Reshaping an antibody against a TfoX/Sxy family protein

The starting design is an antibody Fv whose heavy and light chains sit across a helix and the neighbouring strands of a TfoX/Sxy family protein from Saprospirales.

The target sequence: MKENDAILAERIGDALMSKNIGYDHKRMFGGHCFMVDDKMLMGTYQGGLMVRVDPDTMDDLLKKKGVKPMIHGGKTMKAFLMVEAGLVVGDSDLEFWIDRCMDFNPRAKSSKK

The starting antibody: VH: QVQLQQSGPGLVKPSGTLSLTCAVSGASVTSAGRRSWVRQSPGRGLEWIGGILANGKKNYSPSLKSRVTMSVDQPKNQFSLHLTSVTAADTAVYYCARMSVIGSYWGQGTLVTVSS VL: DIQLTQSPSSLSVSVGDRVTITCRASQAISNNLAWYQQKPGKAPKLLLYALSTLASGVPSRFSGSGSGTDFTLTISSLQPEDFATYYCQHYGLRVFFGGGTKVEIK

In silico complex, binder last:
């Protein structure tokens, strides 16, 4: 549980760094959250990947086995999906989700405000 | 649980090559995190020499990059440092480390002396 | 390249004192700033990462703050095991360390 979160967080940090993406790291939602331009980009949640994506793409992404809406505190988090760890074993799989998150990030609202 | 064990000679002649190896246990040498080498001397404190990301991307300290080679030996679960054309200024304690955004694991350190 | 300048270079303090160590970066950096503790003959030990997040097993008397170019490590009430040298670190594509601050018994 916590060890899977740590391993996935290390992978996210390395992948963002490899792509020259500047980020801040915070502990949120009981996991590790990666902020780009003061907006949550992605992170770890309950042993899987938490991703913030364009709402217009969510219906197609939800067709993937192992992708679900993110529910926190009994509420569906708009623009957020949970991705099972099994879908991101390979680095190219993680990069797919990073690319989806980076595409939406310029249009996302800052959580700091 | 992850442990790093260093090996290599502690004495190197001037103009020779400093070579150190770090054996990893408890994790794959290609797992997440950066496999790094850091050295420490009284005049310079802690100095990062370079590192290799899990995807194989290498970054070296600009002041050392012309003399530094790092590699990963996946079958042996080890990573290595080679520093060429050494002088007395390269005398230091050398550490291997696995660094990440949330943690680090360090080897025991190896004093390498550059002397005739 | 980023240079990290720590101050002071050394401190003489007593058990129970509040200790403040500063780290200044030569340019603005992200919150990927860490603090390490090192005792003689030992490898550095991570205390804080991501500016202010405590590493596993690190007591809450250690705290970190700052932004941009100016960062601070605070030990709220120094304990006997806290006499050591402290280093700040920026974890980016390249890794940079500060020059260290030696905390000694008065």
């Amino acid at each position: 549980m916590k060890e899977n979160d740590a391993i996935l967080a290390e992978r996210i940090g390395d992948a963002l760094m490899s792509k020259n993406i500047g980020y801040d790291h915070k502990r949120m939602f009981g996991g590790h959250c990666f902020m780009v331009d003061d907006k949550m980009l992605m992170g770890t949640y309950q042993g899987g990947l938490m991703v913030r994506v364009d709402p217009d793409t969510m219906d197609d992404l939800l067709k993937k086995k192992g992708v679900k809406p993110m529910i926190h505190g009994g509420k569906t988090m708009k623009a957020f999906l949970m991705v099972e760890a099994g879908l991101v074993v390979g680095d190219s799989d993680l990069e797919f989700w990073i690319d989806r998150c980076m595409d939406f990030n310029p249009r996302a609202k800052s959580s700091k405000k | 649980q992850v442990q790093l064990q260093q090996s290599g000679p502690g004495l190197v002649k001037p103009s020779g090559t400093l070579s150190l190896t770090c054996a990893v246990s408890g994790a794959s040498v290609t797992s997440a995190g950066r496999r790094s080498w850091v050295r420490q001397s009284p005049g310079r404190g802690l100095e990062w020499i370079g590192g290799i990301l899990a995807n194989g991307k290498k970054n070296y300290s600009p002041s050392l990059k012309s003399r530094v080679t790092m590699s990963v030996d996946q079958p042996k679960n080890q990573f290595s440092l080679h520093l060429t054309s050494v002088t007395a200024a390269d005398t230091a304690v050398y550490y291997c480390a696995r660094m990440s955004v949330i943690g680090s694991y360090w080897g025991q350190g190896t004093l390498v002396t550059v002397s005739s | 390249d980023i240079q990290l300048t720590q101050s002071p270079s050394s401190l003489s303090v007593s058990v129970g004192d509040r200790v403040t160590i500063t780290c200044r970066a030569s340019q603005a950096i992200s919150n990927n700033l860490a603090w390490y503790q090192q005792k003689p003959g030992k490898a550095p030990k991570l205390l804080l990462y991501a500016l202010s997040t405590l590493a596993s097993g690190v007591p809450s008397r250690f705290s970190g703050s700052g932004s941009g170019t100016d960062f601070t490590l605070t030990i709220s009430s120094l304990q006997p095991e806290d006499f050591a040298t402290y280093y700040c670190q920026h974890y980016g594509l390249r890794v940079f360390f500060g020059g260290g601050t030696k905390v000694e018994i008065k």

Residues are numbered sequentially along each chain, not by an antibody scheme. The heavy chain lies along the target helix, touching Glu10, Asp14 and Ser18. The light chain meets the target's Met17 and the stretch from Tyr23 to His25. All structures and binding changes here are computed, with nothing measured in the lab. Each candidate is built on the best design so far and compared with it.

What happens if heavy glycine 33 goes to arginine and heavy arginine 34 to isoleucine? Predicted binding is much weaker, and the starting design stays. Gly33 hydrogen bonds through its backbone to the target's Asp14, while Arg34 only grazes Asp14 and Met17. The candidate cannot be placed reliably, so its contacts are unknown. A long side chain may not fit where glycine lies so close to the helix.

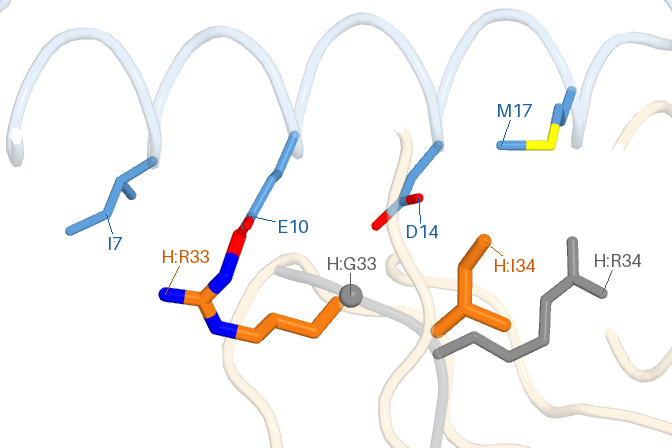
Heavy Gly33 to Arg and Arg34 to Ile near target Glu10, Asp14 and Met17, with old side chains gray, new ones orange and target residues blue. Throughout, dashed lines are the polar contacts of just the one model drawn; the discussion ignores those that don't recur across predictions.

How about heavy alanine 32 to tryptophan with heavy arginine 98 to lysine? This pair is predicted to weaken binding and is dropped. Ala32 rests against the target's Glu10 and Arg11, whereas tryptophan keeps only Glu10. Lys98 loses the salt bridge that arginine makes to Glu10. Keeping the positive charge may not be enough without arginine's reach and broad tip.

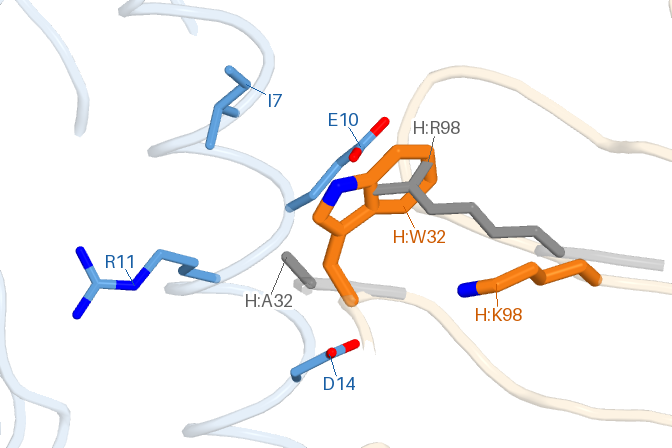
Heavy Ala32 to Trp and Arg98 to Lys beside target Glu10, Arg11 and Asp14.

Does heavy arginine 34 to glutamate, with light glycine 92 to serine, make a difference? Predicted binding is about the same, so neither is kept. Glu34 gives up arginine's faint contacts, and Ser92 brushes the target's Met17 just as glycine does. Since heavy position 34 tolerates a charge reversal here, Gly33 looks the likelier source of the first candidate's trouble.

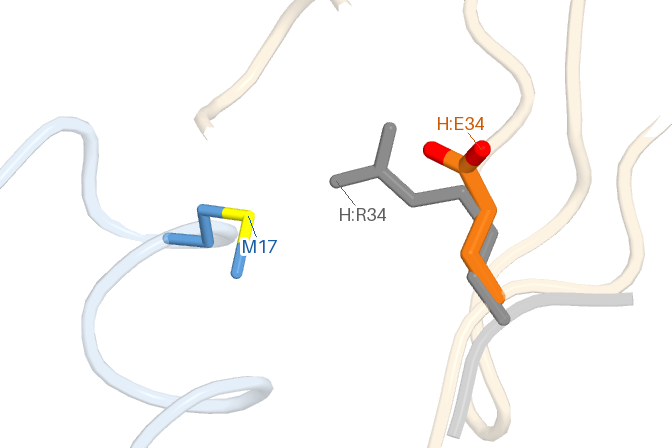
Heavy Arg34 to Glu near target Met17.

What about heavy glycine 103 to serine and light tyrosine 91 to phenylalanine? The candidate is predicted to bind more tightly and becomes the best design so far. Gly103 has no lasting contact, but serine's hydroxyl hydrogen bonds to the target's Glu10. Phe91 keeps an aromatic ring against the target's nonpolar Met17, and light Asn32 gains a hydrogen bond to the backbone of target Tyr23. Either mutation could be responsible.

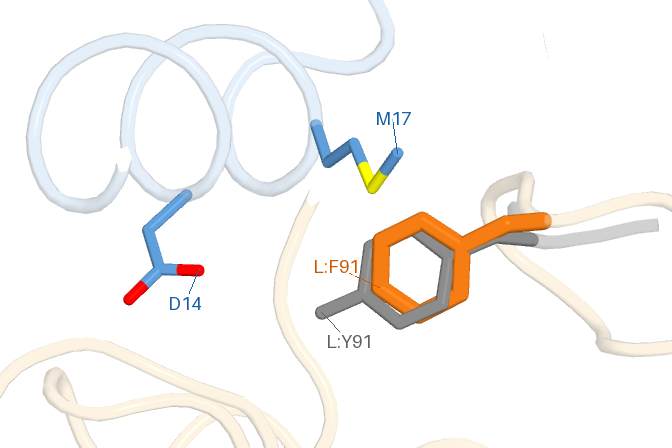
Light Tyr91 to Phe beside target Asp14 and Met17.

What follows from heavy arginine 98 to methionine and light tyrosine 49 to arginine? They are predicted to impair binding severely and are discarded. No dependable arrangement of the complex emerges. Methionine cannot reproduce the salt bridge to the target's Glu10, and Arg49 replaces a ring lying against the target's His25 with a positive charge near its Arg27. Both are plausible costs.

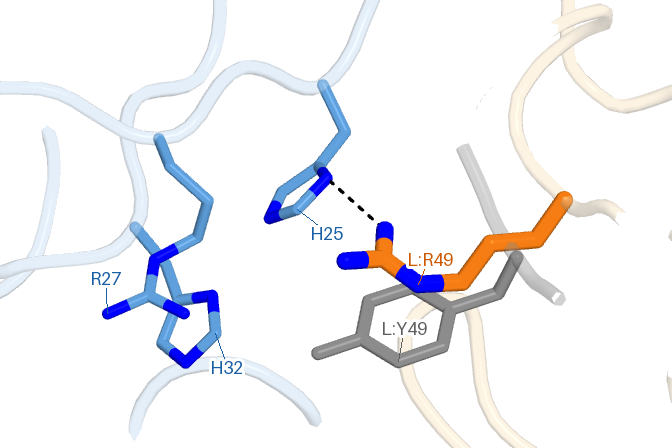
Light Tyr49 to Arg near target His25, Arg27 and His32.

And heavy asparagine 55 to valine with heavy isoleucine 102 to leucine? Predicted binding hardly moves, and the pair is set aside. Asn55 only skims the target's Ser18 in this design, and valine skims Ser18 and Asp91. Leu102 keeps isoleucine's contacts with the target's Ala6, Glu10 and His32 and adds His25, suggesting that either branched hydrocarbon suits this spot.

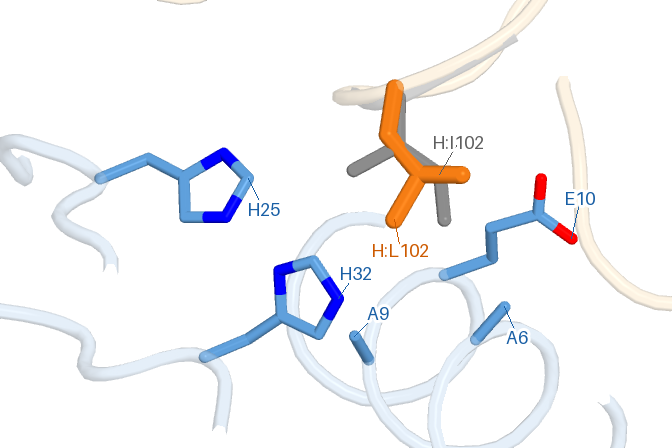
Heavy Ile102 to Leu among target Ala6, Glu10, His25 and His32.

How does heavy glycine 33 to glutamine fare with heavy leucine 53 to isoleucine? Predicted binding is far weaker, so neither goes forward. Gln33 trades the backbone hydrogen bond to the target's Asp14 for a bond to Glu10, and Ile53 loosens leucine's contact with the target's Ser18. Heavy Arg34 gains a salt bridge to Asp14, but heavy Arg98 loses its bridge to Glu10 and heavy Lys57 lets go of Ser18. A side chain at position 33 may unsettle the fit along the helix.

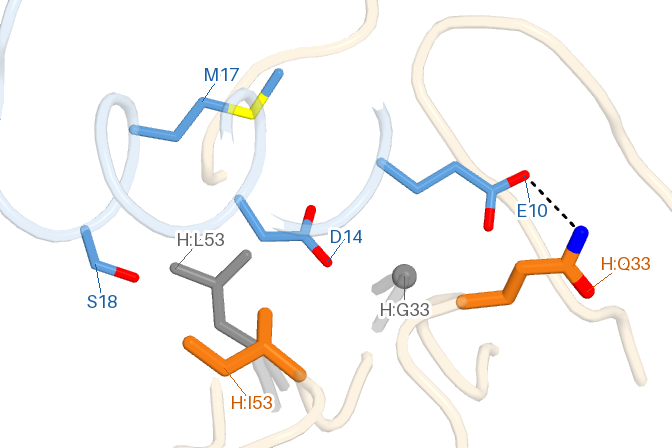
Heavy Gly33 to Gln and Leu53 to Ile along target Glu10, Asp14, Met17 and Ser18.

What if heavy asparagine 55 to valine comes with light phenylalanine 91 to valine? The combination is predicted to weaken binding and is left behind. Val55 stays marginal, as asparagine is. Val91 still touches the target's Met17, but light Asn32 loses its bond to the backbone of target Tyr23. Val55 was tolerated earlier, so losing the large ring at light 91 is the likelier cause.

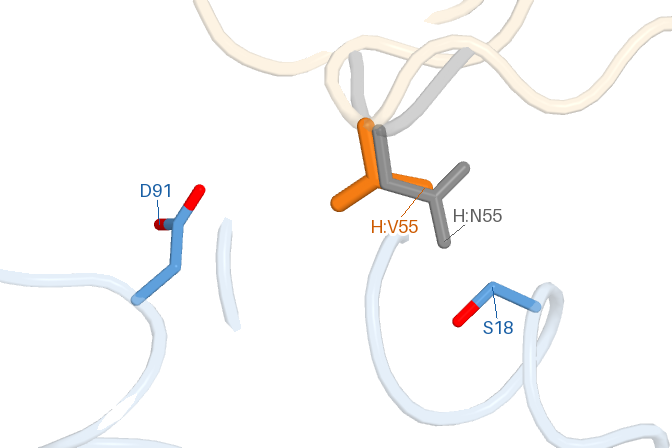
Heavy Asn55 to Val near target Ser18 and Asp91.

What do heavy isoleucine 102 to aspartate and light asparagine 32 to valine do? They are predicted to weaken binding greatly and are not kept. The modelled placement is too uncertain to read contacts from. Aspartate would put a negative charge where isoleucine nestles against the target's Ala6, His32 and acidic Glu10. Valine's side chain cannot supply asparagine's hydrogen bond to the backbone of target Tyr23.

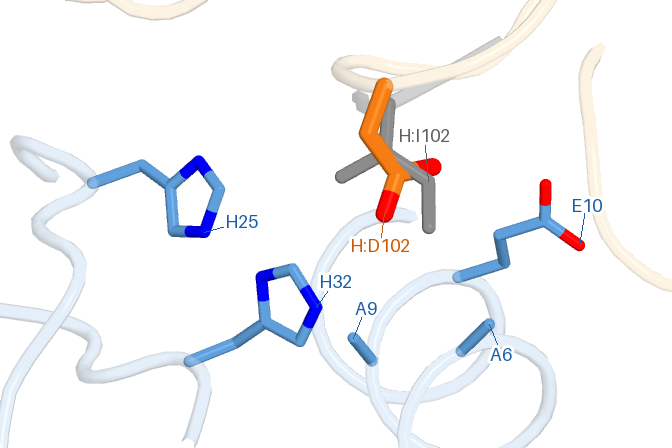
Heavy Ile102 to Asp, laid onto the earlier design's pose, near target Ala6, Glu10, His25 and His32.

How about heavy arginine 98 to tyrosine with heavy serine 100 to asparagine? Predicted binding is much weaker, and the best design so far stands. Asn100 preserves serine's hydrogen bond to the target's Glu10, but Tyr98 loses the salt bridge and heavy Ser103 loses its bond too. Lysine, methionine and tyrosine at position 98 have all accompanied losses, which points to arginine's importance, although each came with another mutation.

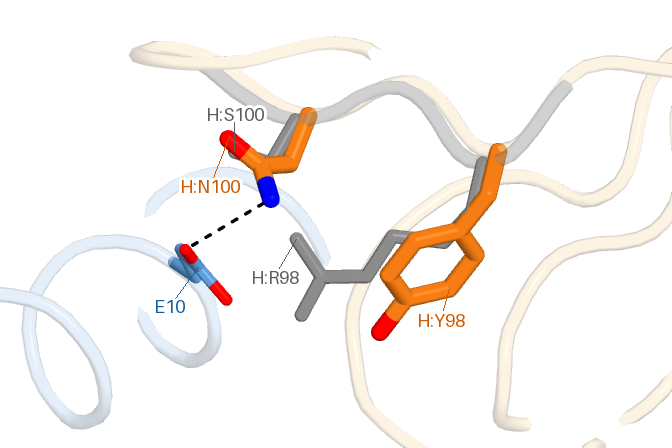
Heavy Ser100 to Asn and Arg98 to Tyr around target Glu10.

What comes of heavy alanine 32 to proline and light serine 30 to threonine? The pair is predicted to strengthen binding, making this the best design so far. Pro32 keeps alanine's contacts with the target's Glu10 and Arg11 and may stiffen its loop. Light Ser30 merely grazes the target's Tyr23 and Asp24, while threonine, with its extra methyl group, settles against Gly22 and Tyr23. Light Asn32 also closes on Tyr23, though heavy Ile102 slips off the target's His32.

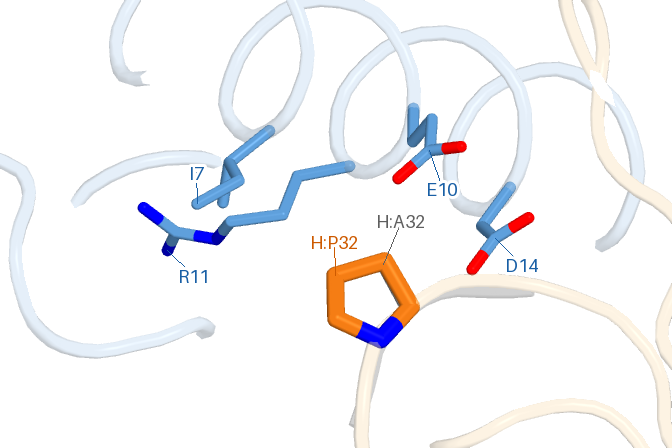
Heavy Ala32 to Pro beside target Glu10 and Arg11.

What about light threonine 30 to lysine and light alanine 50 to tyrosine? This candidate is predicted to bind more weakly and is dropped. Lys30 retains the contacts with the target's Gly22 and Tyr23. Tyr50 keeps alanine's contact with the target's His25 and adds a hydrogen bond to Tyr23. However, heavy Pro32, Leu53 and Val101 lose touch with the target's Glu10, Asp14 and Tyr23 respectively, so the added bulk may shift the heavy chain.

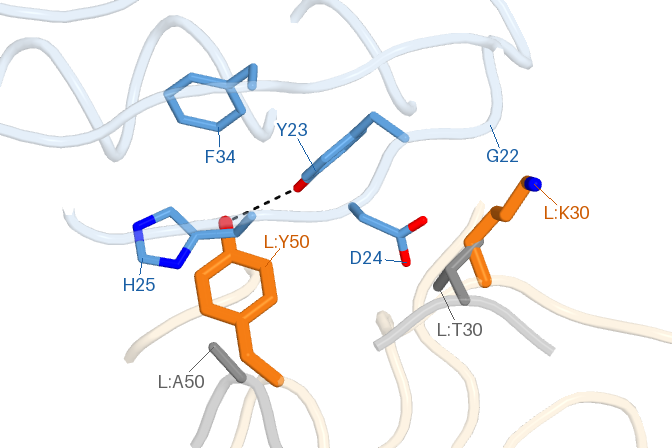
Light Thr30 to Lys and Ala50 to Tyr near target Gly22, Tyr23 and His25.

What happens with heavy proline 32 to glutamine and light asparagine 32 to glycine? Predicted binding is far weaker, and both are discarded. Heavy Gln32 touches the target's Glu10 and Arg11 as proline does. Light Gly32 loses all of asparagine's hold on the target's Tyr23, while light Thr30 also leaves Tyr23 and light Asn31 loses its bond to the backbone of target His25. The contacts point mainly to the light mutation.

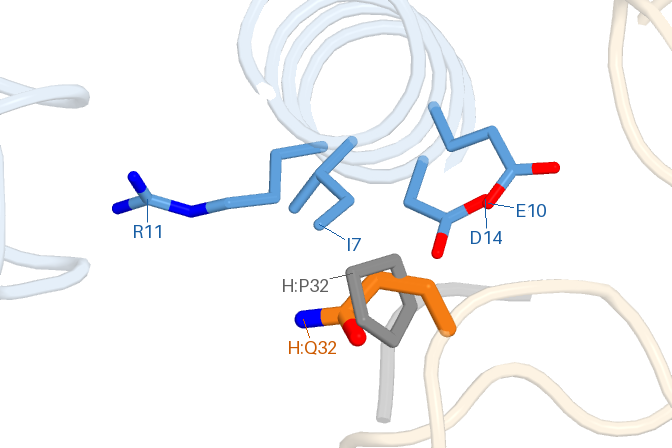
Heavy Pro32 to Gln beside target Glu10 and Arg11.

Do light leucine 51 to threonine and light threonine 53 to asparagine matter? They are predicted to improve binding, and both join the best design so far. Neither original residue has a lasting contact. Thr51 still has none, and Asn53 only brushes the target's Arg27. Nearby, light Tyr49 gains a hydrogen bond to Arg27, while light Asn32 sits less snugly against the target's Tyr23. The benefit may be indirect, through the shape of the loop.

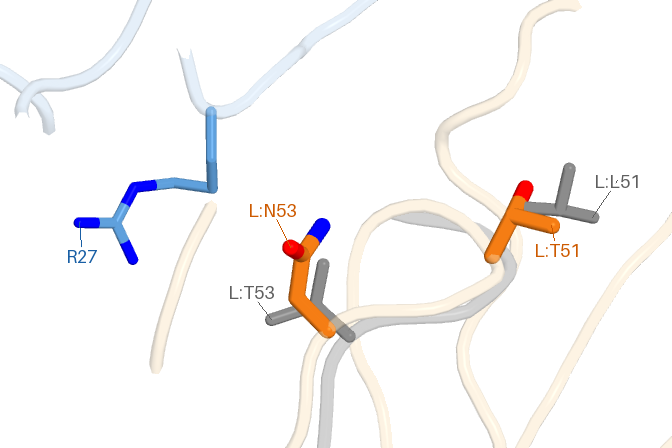
Light Thr53 to Asn and Leu51 to Thr near target Arg27.

How do heavy valine 101 to tyrosine and light glycine 92 to aspartate fare? Predicted binding is weaker, so they are set aside. Val101 fits against the target's Tyr23, His25 and Phe34, and tyrosine exchanges Tyr23 for Ala9. Asp92, like glycine, only grazes the target's Met17. Light Asn32 loses its bond to Tyr23, and heavy Leu53 and Lys57 loosen from the target's Ser18. The larger ring may crowd this aromatic patch.

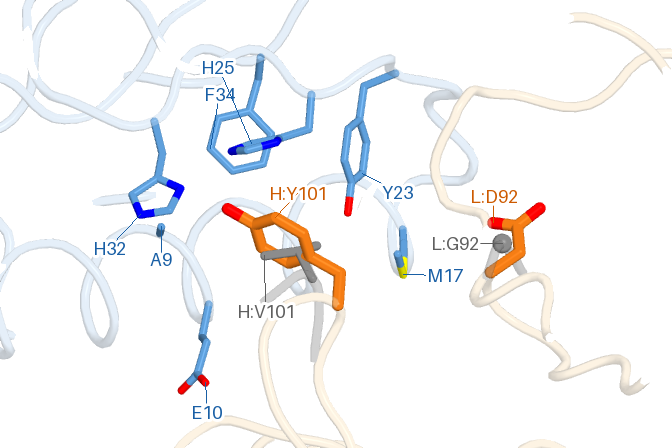
Heavy Val101 to Tyr and light Gly92 to Asp near target Met17, Tyr23, His25 and Phe34.

What about heavy alanine 54 to proline and light threonine 30 to asparagine? Predicted binding is stronger, and this becomes the best design so far. Pro54 turns a faint contact with the target's Asp14 into a close one. Asn30 stays against the target's Tyr23, and its amide adds a hydrogen bond to that residue's backbone. Heavy Arg34 and Leu53 also draw in against the target's Met17. The two mutations cannot be credited separately.

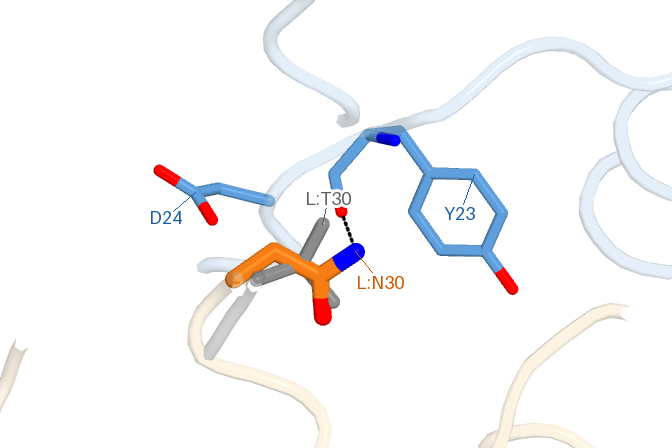
Light Thr30 to Asn beside target Tyr23 and Asp24.

And heavy proline 32 to arginine with heavy valine 101 to glutamine? Predicted binding is essentially unchanged, so neither is adopted. Arg32 keeps proline's contacts, reaches the target's Ile7 and forms a salt bridge with its Glu10. Gln101 stays on the target's His25 and hydrogen bonds to the backbone of Ala9, but gives up Tyr23 and Phe34. The polar gains may offset the lost packing.

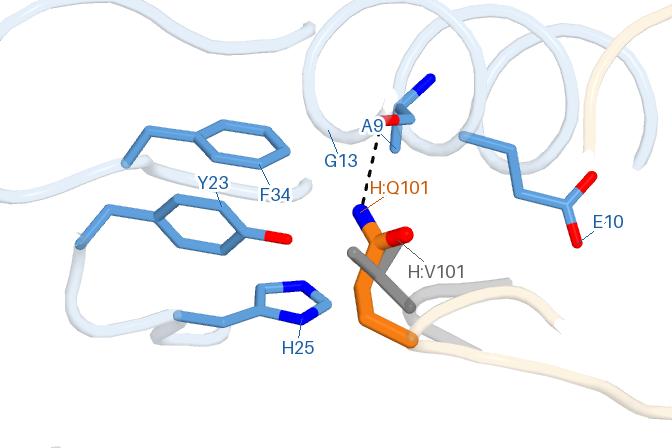
Heavy Val101 to Gln among target Ala9, Tyr23, His25 and Phe34.

The best design overall carries heavy Pro32, Pro54 and Ser103 with light Asn30, Thr51, Asn53 and Phe91. It is predicted to bind much more tightly than the start, with a confidently modelled interface.

Its sequence: VH: QVQLQQSGPGLVKPSGTLSLTCAVSGASVTSPGRRSWVRQSPGRGLEWIGGILPNGKKNYSPSLKSRVTMSVDQPKNQFSLHLTSVTAADTAVYYCARMSVISSYWGQGTLVTVSS VL: DIQLTQSPSSLSVSVGDRVTITCRASQAINNNLAWYQQKPGKAPKLLLYATSNLASGVPSRFSGSGSGTDFTLTISSLQPEDFATYYCQHFGLRVFFGGGTKVEIK

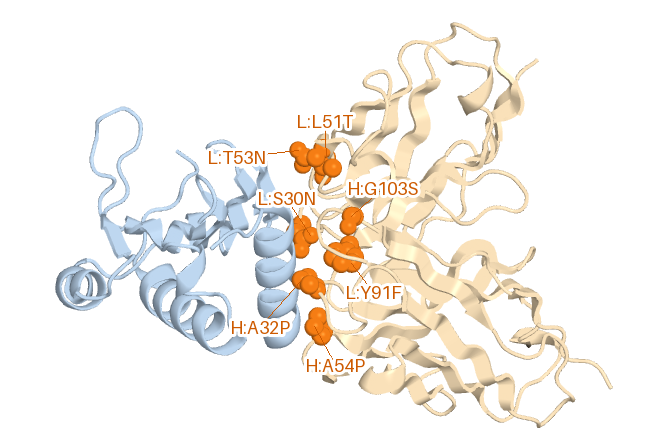
The final complex, with the target pale blue, the antibody pale orange and side chains that differ from the start as orange spheres.

So what does this target want? On its helix, the predictions favor surrounding Glu10 with an arginine at heavy 98 and small hydrogen bond donors at heavy 100 and 103. They favor glycine at heavy 33 against the target's Asp14, with prolines fitting at heavy 32 and 54, and heavy Leu53 and Lys57 covering the target's Ser18. An aromatic ring at light 91 suits the target's Met17.

Beside the helix, they favor asparagines at light 30 to 32 for the exposed target backbone from Tyr23 to His25, and light Tyr49 for the target's His25 and Arg27. Compact hydrophobic residues fit heavy 101 and 102, though glutamine at 101 is tolerated alongside heavy Arg32. Because every mutation came with a partner, the warnings are inferences: avoid replacing heavy Arg98 or light Asn32, adding a long side chain at heavy 33, placing an acid at heavy 102, shrinking light 91, or putting large rings at heavy 101 and light 50.